# Designing a minibinder for the molybdopterin synthase sulfur carrier subunit

This site presents a binder with mixed chemistry: aromatic and aliphatic side chains lie among charged groups and loops with exposed backbone. Covering a nonpolar group releases water favorably, while covering a polar one has a cost unless the binder replaces its hydrogen bonds. The target is the molybdopterin synthase sulfur carrier subunit from Corynebacterium, and the binder is a helical protein of 76 residues.

Target sequence: MFKYCAFPTISSVLNPEGSFNNMDIHYFAAARAARGVAQETVAPSELTLSDLLKQLGEQHTETTAAGMTLAQVFDRCTFLIDGRSADSSASLSGASRVDVLPPFAGG

Starting binder: DSNEEIALRILREMAYHSGRFPEASQDTLKKFGIDVELDPNDENMADKVLKAMIENGVSEKTMFKILDGIMDKLAQ

All structures and binding effects here are computed predictions, not experimental measurements. Each candidate is made from the running best and compared with it. Residues belong to the binder unless marked as the target's.

## Leu67Glu/Asp72Asn

Leu67Glu/Asp72Asn, both in helix 4, is predicted to be very harmful, and the starting design remains the running best. Originally, Leu67 grazes target Phe28 and Asp72 forms a salt bridge with target Arg32. The candidate cannot be placed reliably on the target. A carboxylate beside an aromatic ring is a plausible cause, but the two changes are not separated.

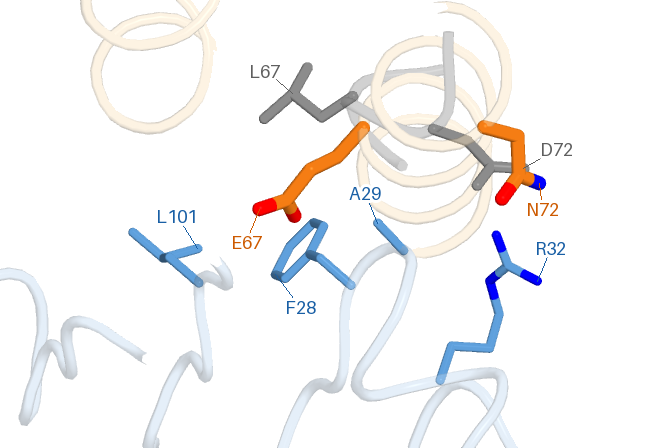
Leu67Glu/Asp72Asn laid onto the earlier design's pose, with old side chains gray, new ones orange, and target Phe28, Ala29, Arg32 and Leu101 blue. The close-ups each come from a single predicted structure, whose polar contacts are dashed; some don't hold up in repeat predictions, and the text doesn't count them.

## Lys48Arg/Leu67Ile

With Lys48Arg/Leu67Ile, predicted binding is improved, and this becomes the running best. Ile67 rests against target Phe28, which leucine only brushed, while position 48 in helix 3 has no lasting target contact in either form. A closer nonpolar fit at 67 is the likelier explanation. The gain comes despite losses elsewhere, including the hydrogen bond from Ser18 to the backbone of target Ala105.

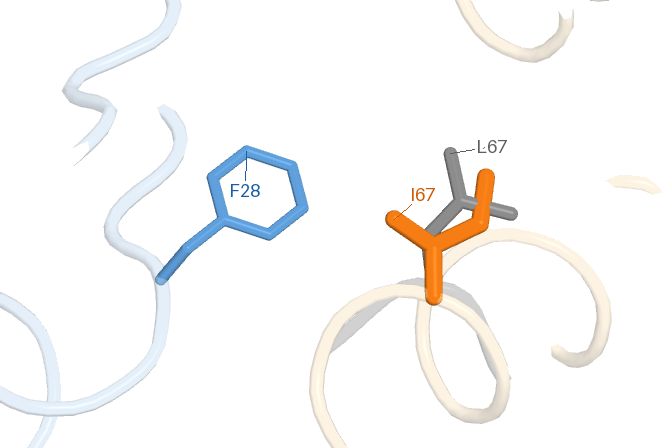
Leu67Ile beside target Phe28.

## Arg9Thr/Met71Tyr

Arg9Thr/Met71Tyr is computed to be unfavorable and is dropped. In helix 1, Thr9 meets target Leu80 but lacks arginine's hydrogen bond to the backbone of target Gly83. In helix 4, Tyr71 keeps methionine's partners, adding target Leu101 and a hydrogen bond to the backbone of target Pro102. However, Phe64 leaves target Phe28 and Asp68 loses its bond to target Ala29, suggesting that the larger ring shifts the helix.

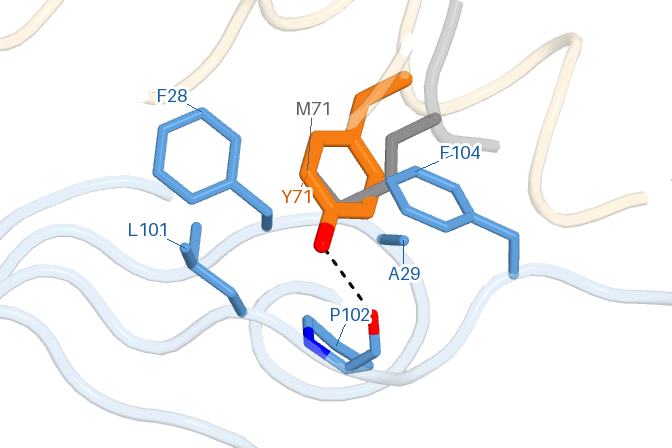
Met71Tyr among target Phe28, Ala29, Leu101, Pro102 and Phe104.

## Met14Trp/His17Arg

Met14Trp/His17Arg sharply reduces predicted binding and is not kept. Both helix 1 positions touch target Phe104 before and after, and Trp14 also reaches target Pro102. Farther away, Asp1 loses its salt bridge with target Arg84 and Ile6 leaves target Gly83. The bulky indole may displace the helix, though arginine could contribute.

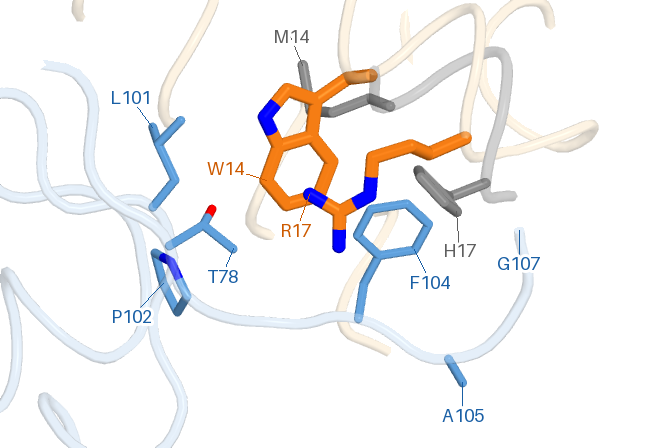
Met14Trp/His17Arg near target Leu101, Pro102, Phe104 and Ala105.

## Asn3Ser/Phe64Gln

Asn3Ser/Phe64Gln is computed to be strongly unfavorable, so the running best stands. Ser3, early in helix 1, lacks asparagine's hydrogen bond to target Arg97. In helix 4, Phe64 lies against target Phe28 and Arg97, whereas Gln64 only skims them and target His26. A phenyl ring suits both an aromatic neighbor and the flat face of arginine, so its loss probably matters.

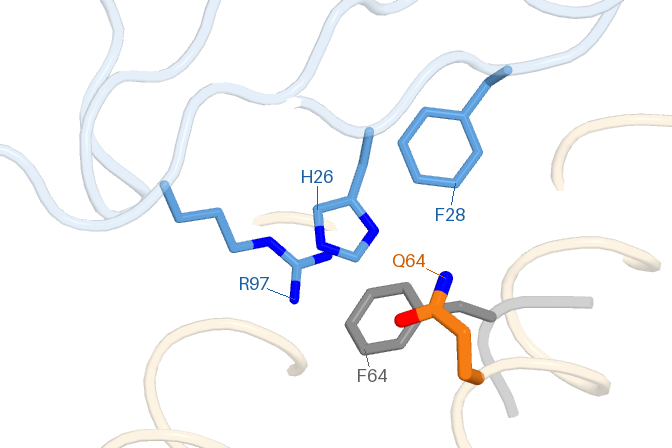
Phe64Gln with target His26, Phe28 and Arg97.

## Asp68Leu/Ala75Phe

The helix 4 pair Asp68Leu/Ala75Phe is predicted to be very harmful and is discarded. Leu68 still touches target Phe28, but cannot replace aspartate's salt bridge with target Arg32 or its hydrogen bond to the backbone of target Ala29. Phe75 reaches target Ala29 and Phe104, where alanine only grazed target Pro103. The added nonpolar contact apparently fails to make up for the lost polar bonds.

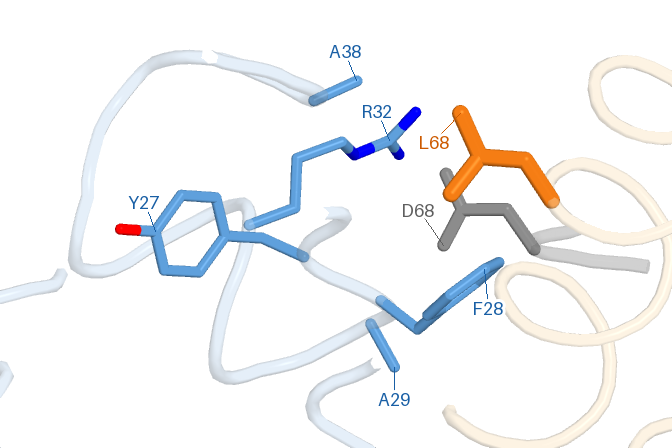
Asp68Leu near target Phe28, Ala29 and Arg32.

## Asp68Glu/Leu74Phe

For Asp68Glu/Leu74Phe, predicted binding is greatly reduced, and neither change is kept. Glu68 retains the salt bridge with target Arg32 but loses the bond to the backbone of target Ala29, suggesting that length matters as well as charge. Phe74, late in helix 4, stays on target Phe104 and gains a main-chain hydrogen bond with target Ala105. Either larger residue could explain why Ile67 and Met71 leave target Phe28 and Ala29, respectively.

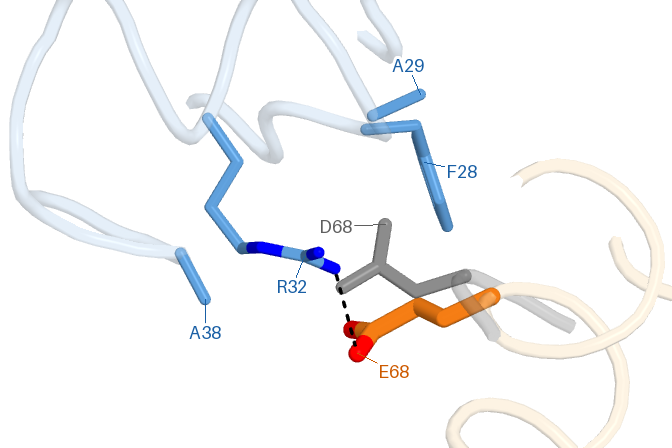
Asp68Glu with target Phe28, Ala29, Arg32 and Ala38.

## Asp1Leu/Ile67Arg

Asp1Leu/Ile67Arg is computed to be highly unfavorable and is set aside. It removes the N-terminal carboxylate that pairs with target Arg84 and puts a charge where isoleucine meets target Phe28. No dependable bound arrangement emerges. Together with the glutamate candidate, this suggests that position 67 tolerates neither charge, although both came with a second change.

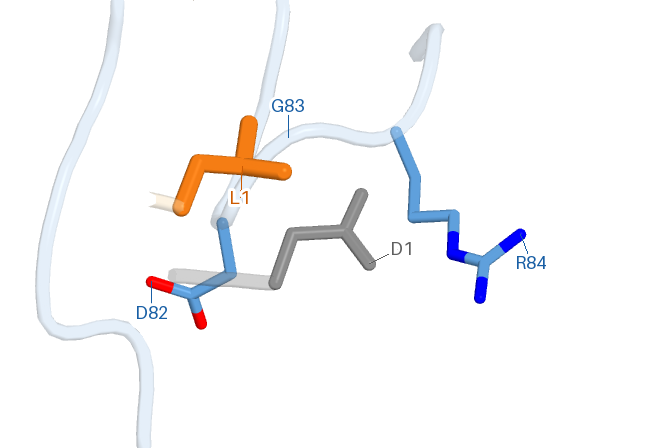
Asp1Leu laid onto the earlier design's pose, near target Asp82, Gly83 and Arg84.

## Arg9Ile/Ile10Val

Arg9Ile/Ile10Val, in helix 1, is predicted to be severely harmful and is dropped. In the running best, Arg9 bonds to the backbone of target Gly83, and Ile10 nestles among target Phe28, Leu80 and Leu101. The candidate's placement is too uncertain to assign contacts. An isoleucine side chain cannot donate that hydrogen bond, and valine may be too short for the nonpolar cluster.

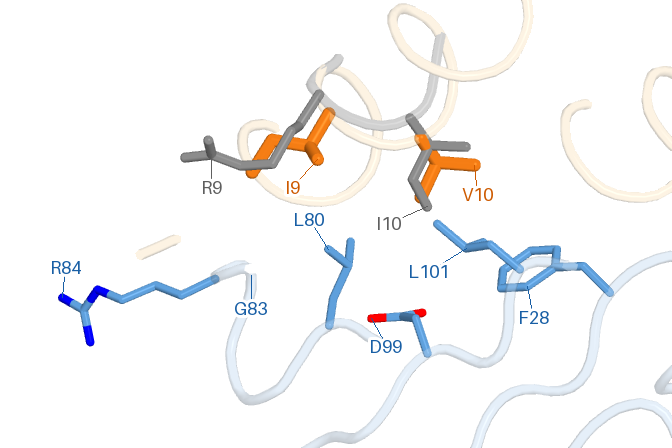
Arg9Ile/Ile10Val with target Phe28, Leu80, Gly83, Arg84, Asp99 and Leu101.

## Glu13Ser/Leu74Lys

With Glu13Ser/Leu74Lys, predicted binding is much reduced, leaving the running best in place. Ser13 in helix 1 makes firmer contact with target Phe104 than glutamate did. Lys74, however, only brushes target Phe104 and Ala105, where leucine sat against the ring, and Met71 loses target Pro102. Replacing nonpolar cover with a charge is the likely cost.

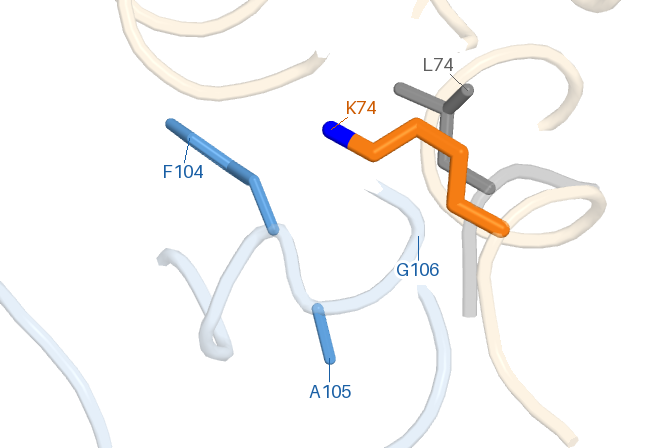
Leu74Lys beside target Phe104, Ala105 and Gly106.

## Glu13Asp/Phe64Tyr

Glu13Asp/Phe64Tyr is computed to be unfavorable and is not carried forward. Position 13 remains at the edge of target Phe104. Tyr64 gains a hydrogen bond to target Arg97 and contact with target His26, but gives up target Phe28. The hydroxyl may draw the ring away from a more valuable aromatic partner.

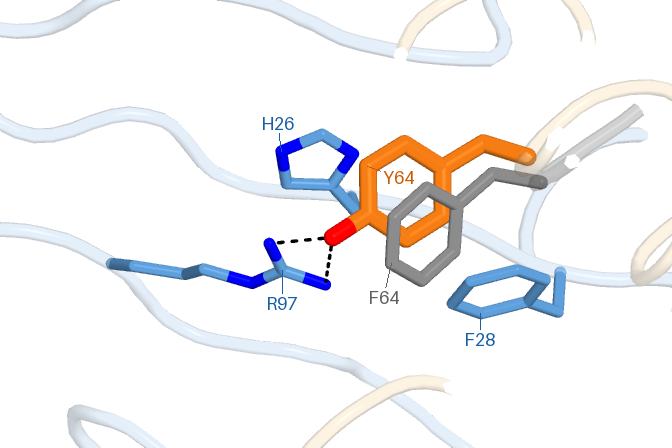
Phe64Tyr among target His26, Phe28 and Arg97.

## Asp1Pro/Thr28Val

Asp1Pro/Thr28Val is predicted to be helpful and becomes the running best. Pro1 trades the salt bridge with target Arg84 for a light touch on target Asp82, and Ile10 regains contact with target Asp99. Binder position 28, in helix 2, has no persistent target contact before or after. These contacts do not readily explain the gain.

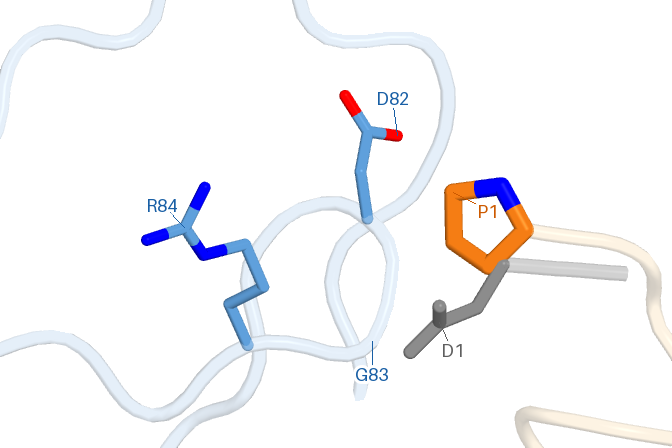
Asp1Pro near target Asp82, Gly83 and Arg84.

## Glu13Leu/Asp72Ile

Glu13Leu/Asp72Ile is computed to be favorable, and both changes join the running best. Glu13 scarcely reached target Phe104, whereas Leu13 lies against both that ring and target Leu80. Ile72 keeps contact with target Ala29 but forfeits the salt bridge with target Arg32, which still pairs with Asp68. Wider nonpolar coverage plausibly outweighs the lost ion pair, though neither change can be credited alone.

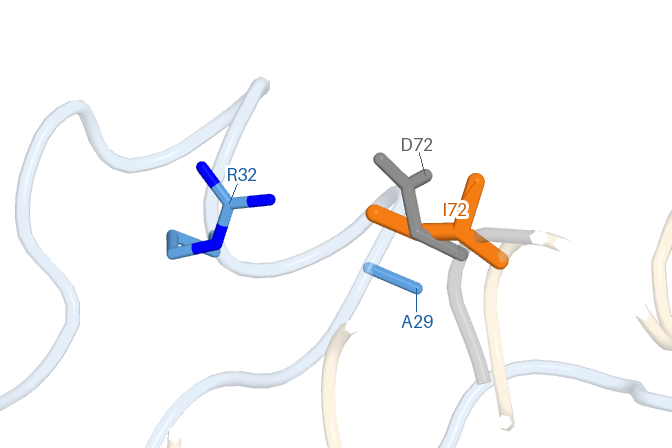
Asp72Ile beside target Ala29 and Arg32.

## Leu13Glu/Met14Tyr

Leu13Glu/Met14Tyr reduces predicted binding, so leucine and methionine stay. The restored Glu13 touches target Phe104 but not target Leu80, which Ile10 also loses. Tyr14 remains on target Phe104 and adds a hydrogen bond to the backbone of target Pro102, while Arg9 shifts toward target Leu80 and Ser85. The result fits a preference for leucine at 13, a cost for aromatic bulk at 14, or both.

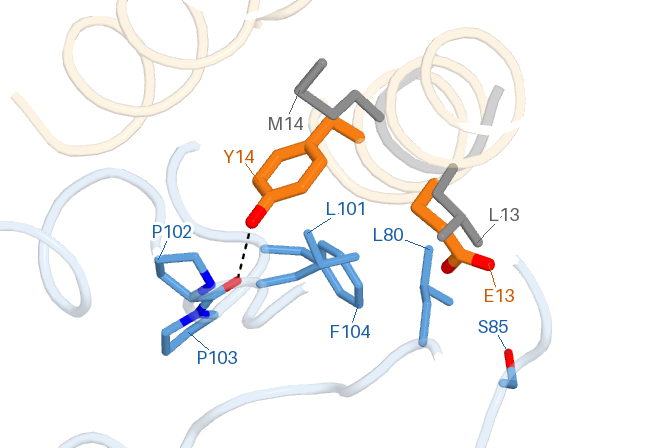
Leu13Glu/Met14Tyr with target Leu80, Ser85, Pro102 and Phe104.

## Ile10Val/Leu74Tyr

Ile10Val/Leu74Tyr is predicted to be very harmful and is discarded. Ile10 spans target Phe28, Leu80, Asp99 and Leu101, but valine, one carbon smaller, reaches only the last of these. Tyr74 stays on target Phe104 while losing the main-chain hydrogen bond that Leu74 now makes with target Gly106. An underfilled position 10 would fit both valine candidates, though tyrosine may share the blame.

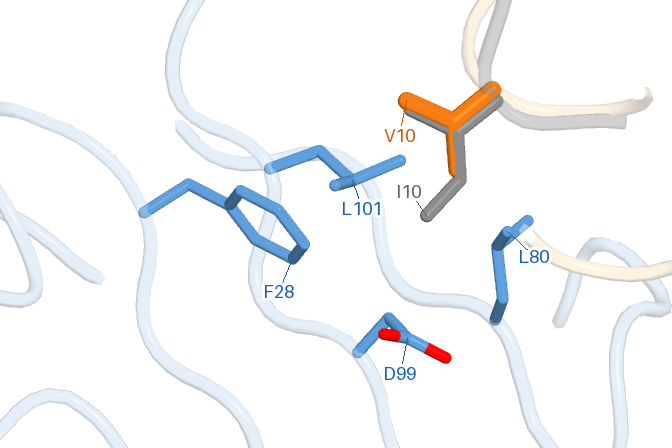
Ile10Val among target Phe28, Leu80, Asp99 and Leu101.

## Asn3Pro/His17Gly

With Asn3Pro/His17Gly, predicted binding is essentially unchanged, and the running best is retained. Pro3 loses the hydrogen bond to target Arg97. Gly17 only grazes target Phe104 and Ala105, where histidine leaned on the ring. These contacts at opposite ends of helix 1 appear to contribute little.

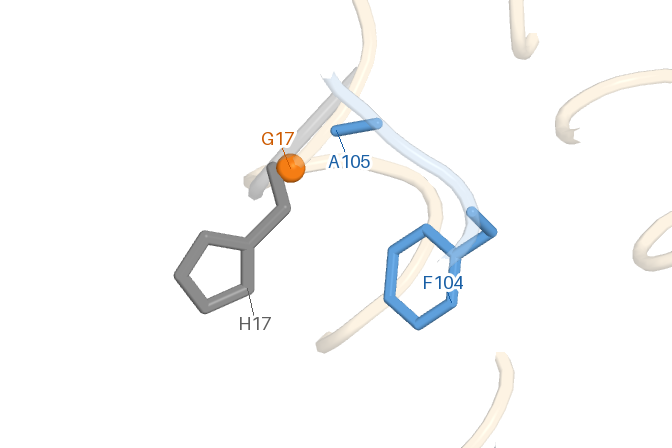
His17Gly near target Phe104 and Ala105.

## Ile6Gln/Ile67Val

Ile6Gln/Ile67Val is computed to be strongly unfavorable and is dropped. In helix 1, Gln6 keeps contact with target Arg97 but loses target Gly83, and Ile10 slips off target Leu80. Val67 still meets target Phe28, with a smaller side chain. A flexible polar residue at 6 may unsettle helix 1, but thinner packing at 67 cannot be excluded.

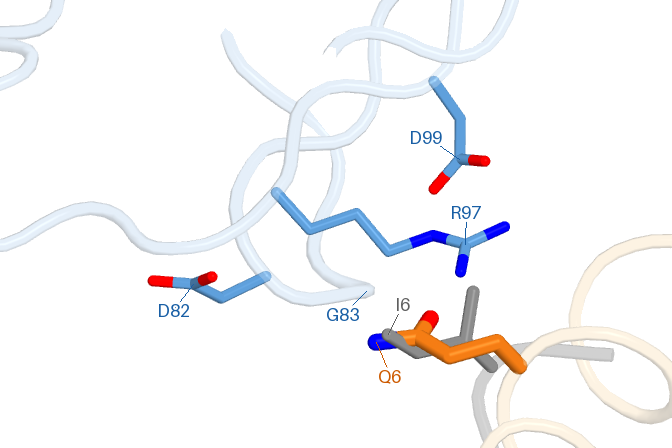
Ile6Gln with target Asp82, Gly83, Arg97 and Asp99.

## His17Gln/Glu60Asp

His17Gln/Glu60Asp is predicted to be harmless, with no clear gain, and is not adopted. Gln17 rests on target Phe104 as histidine does, and position 60 in helix 4 makes no sustained target contact with either acid. This supports the view that position 17 is fairly permissive.

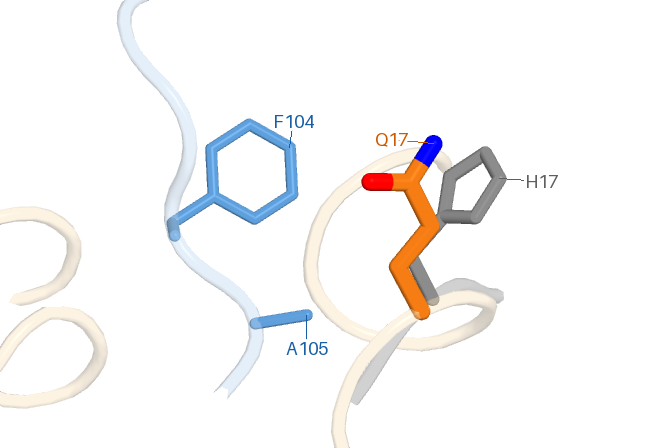
His17Gln beside target Phe104 and Ala105.

## Asp1Pro/Glu13Leu/Thr28Val/Lys48Arg/Leu67Ile/Asp72Ile

The overall best design combines Lys48Arg/Leu67Ile, Asp1Pro/Thr28Val and Glu13Leu/Asp72Ile. Its predicted binding is greatly improved over the start, and its interface is modelled with confidence.

Final binder: PSNEEIALRILRLMAYHSGRFPEASQDVLKKFGIDVELDPNDENMADRVLKAMIENGVSEKTMFKIIDGIMIKLAQ

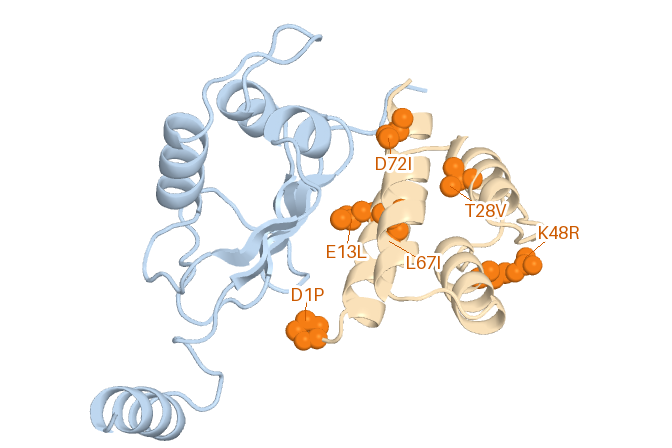
The whole final complex, with the target pale blue, the binder pale orange, and side chains that differ from the start as orange spheres.

## What this target wants from a binder

The predictions favor a nonpolar face on helices 1 and 4 that covers target Phe28, Leu80, Leu101 and Phe104. Ile10, Phe64, Ile67 and Met71 surround target Phe28, while Leu13, Met14, Met71 and Leu74 gather around target Phe104. Ile6 and Ile72 extend this face to target Gly83 and Ala29, respectively. Because the changes come in pairs, each positional preference is an inference.

The favored polar groups are Asp68, which engages both target Arg32 and the backbone of target Ala29, and probably Arg9, which bonds to the backbone of target Gly83. The salt bridges from positions 1 and 72 appear dispensable, and positions 3, 17 and 60 allow some variation.

The predictions argue against charge at 67 or 74, a shorter side chain at 10, glutamine at 6 or 64, and leucine or glutamate at 68. They also disfavor tyrosine at 64 and aromatic replacements at 14, 71 and 74, even when these add a hydrogen bond. A new contact is best judged together with the contacts it displaces.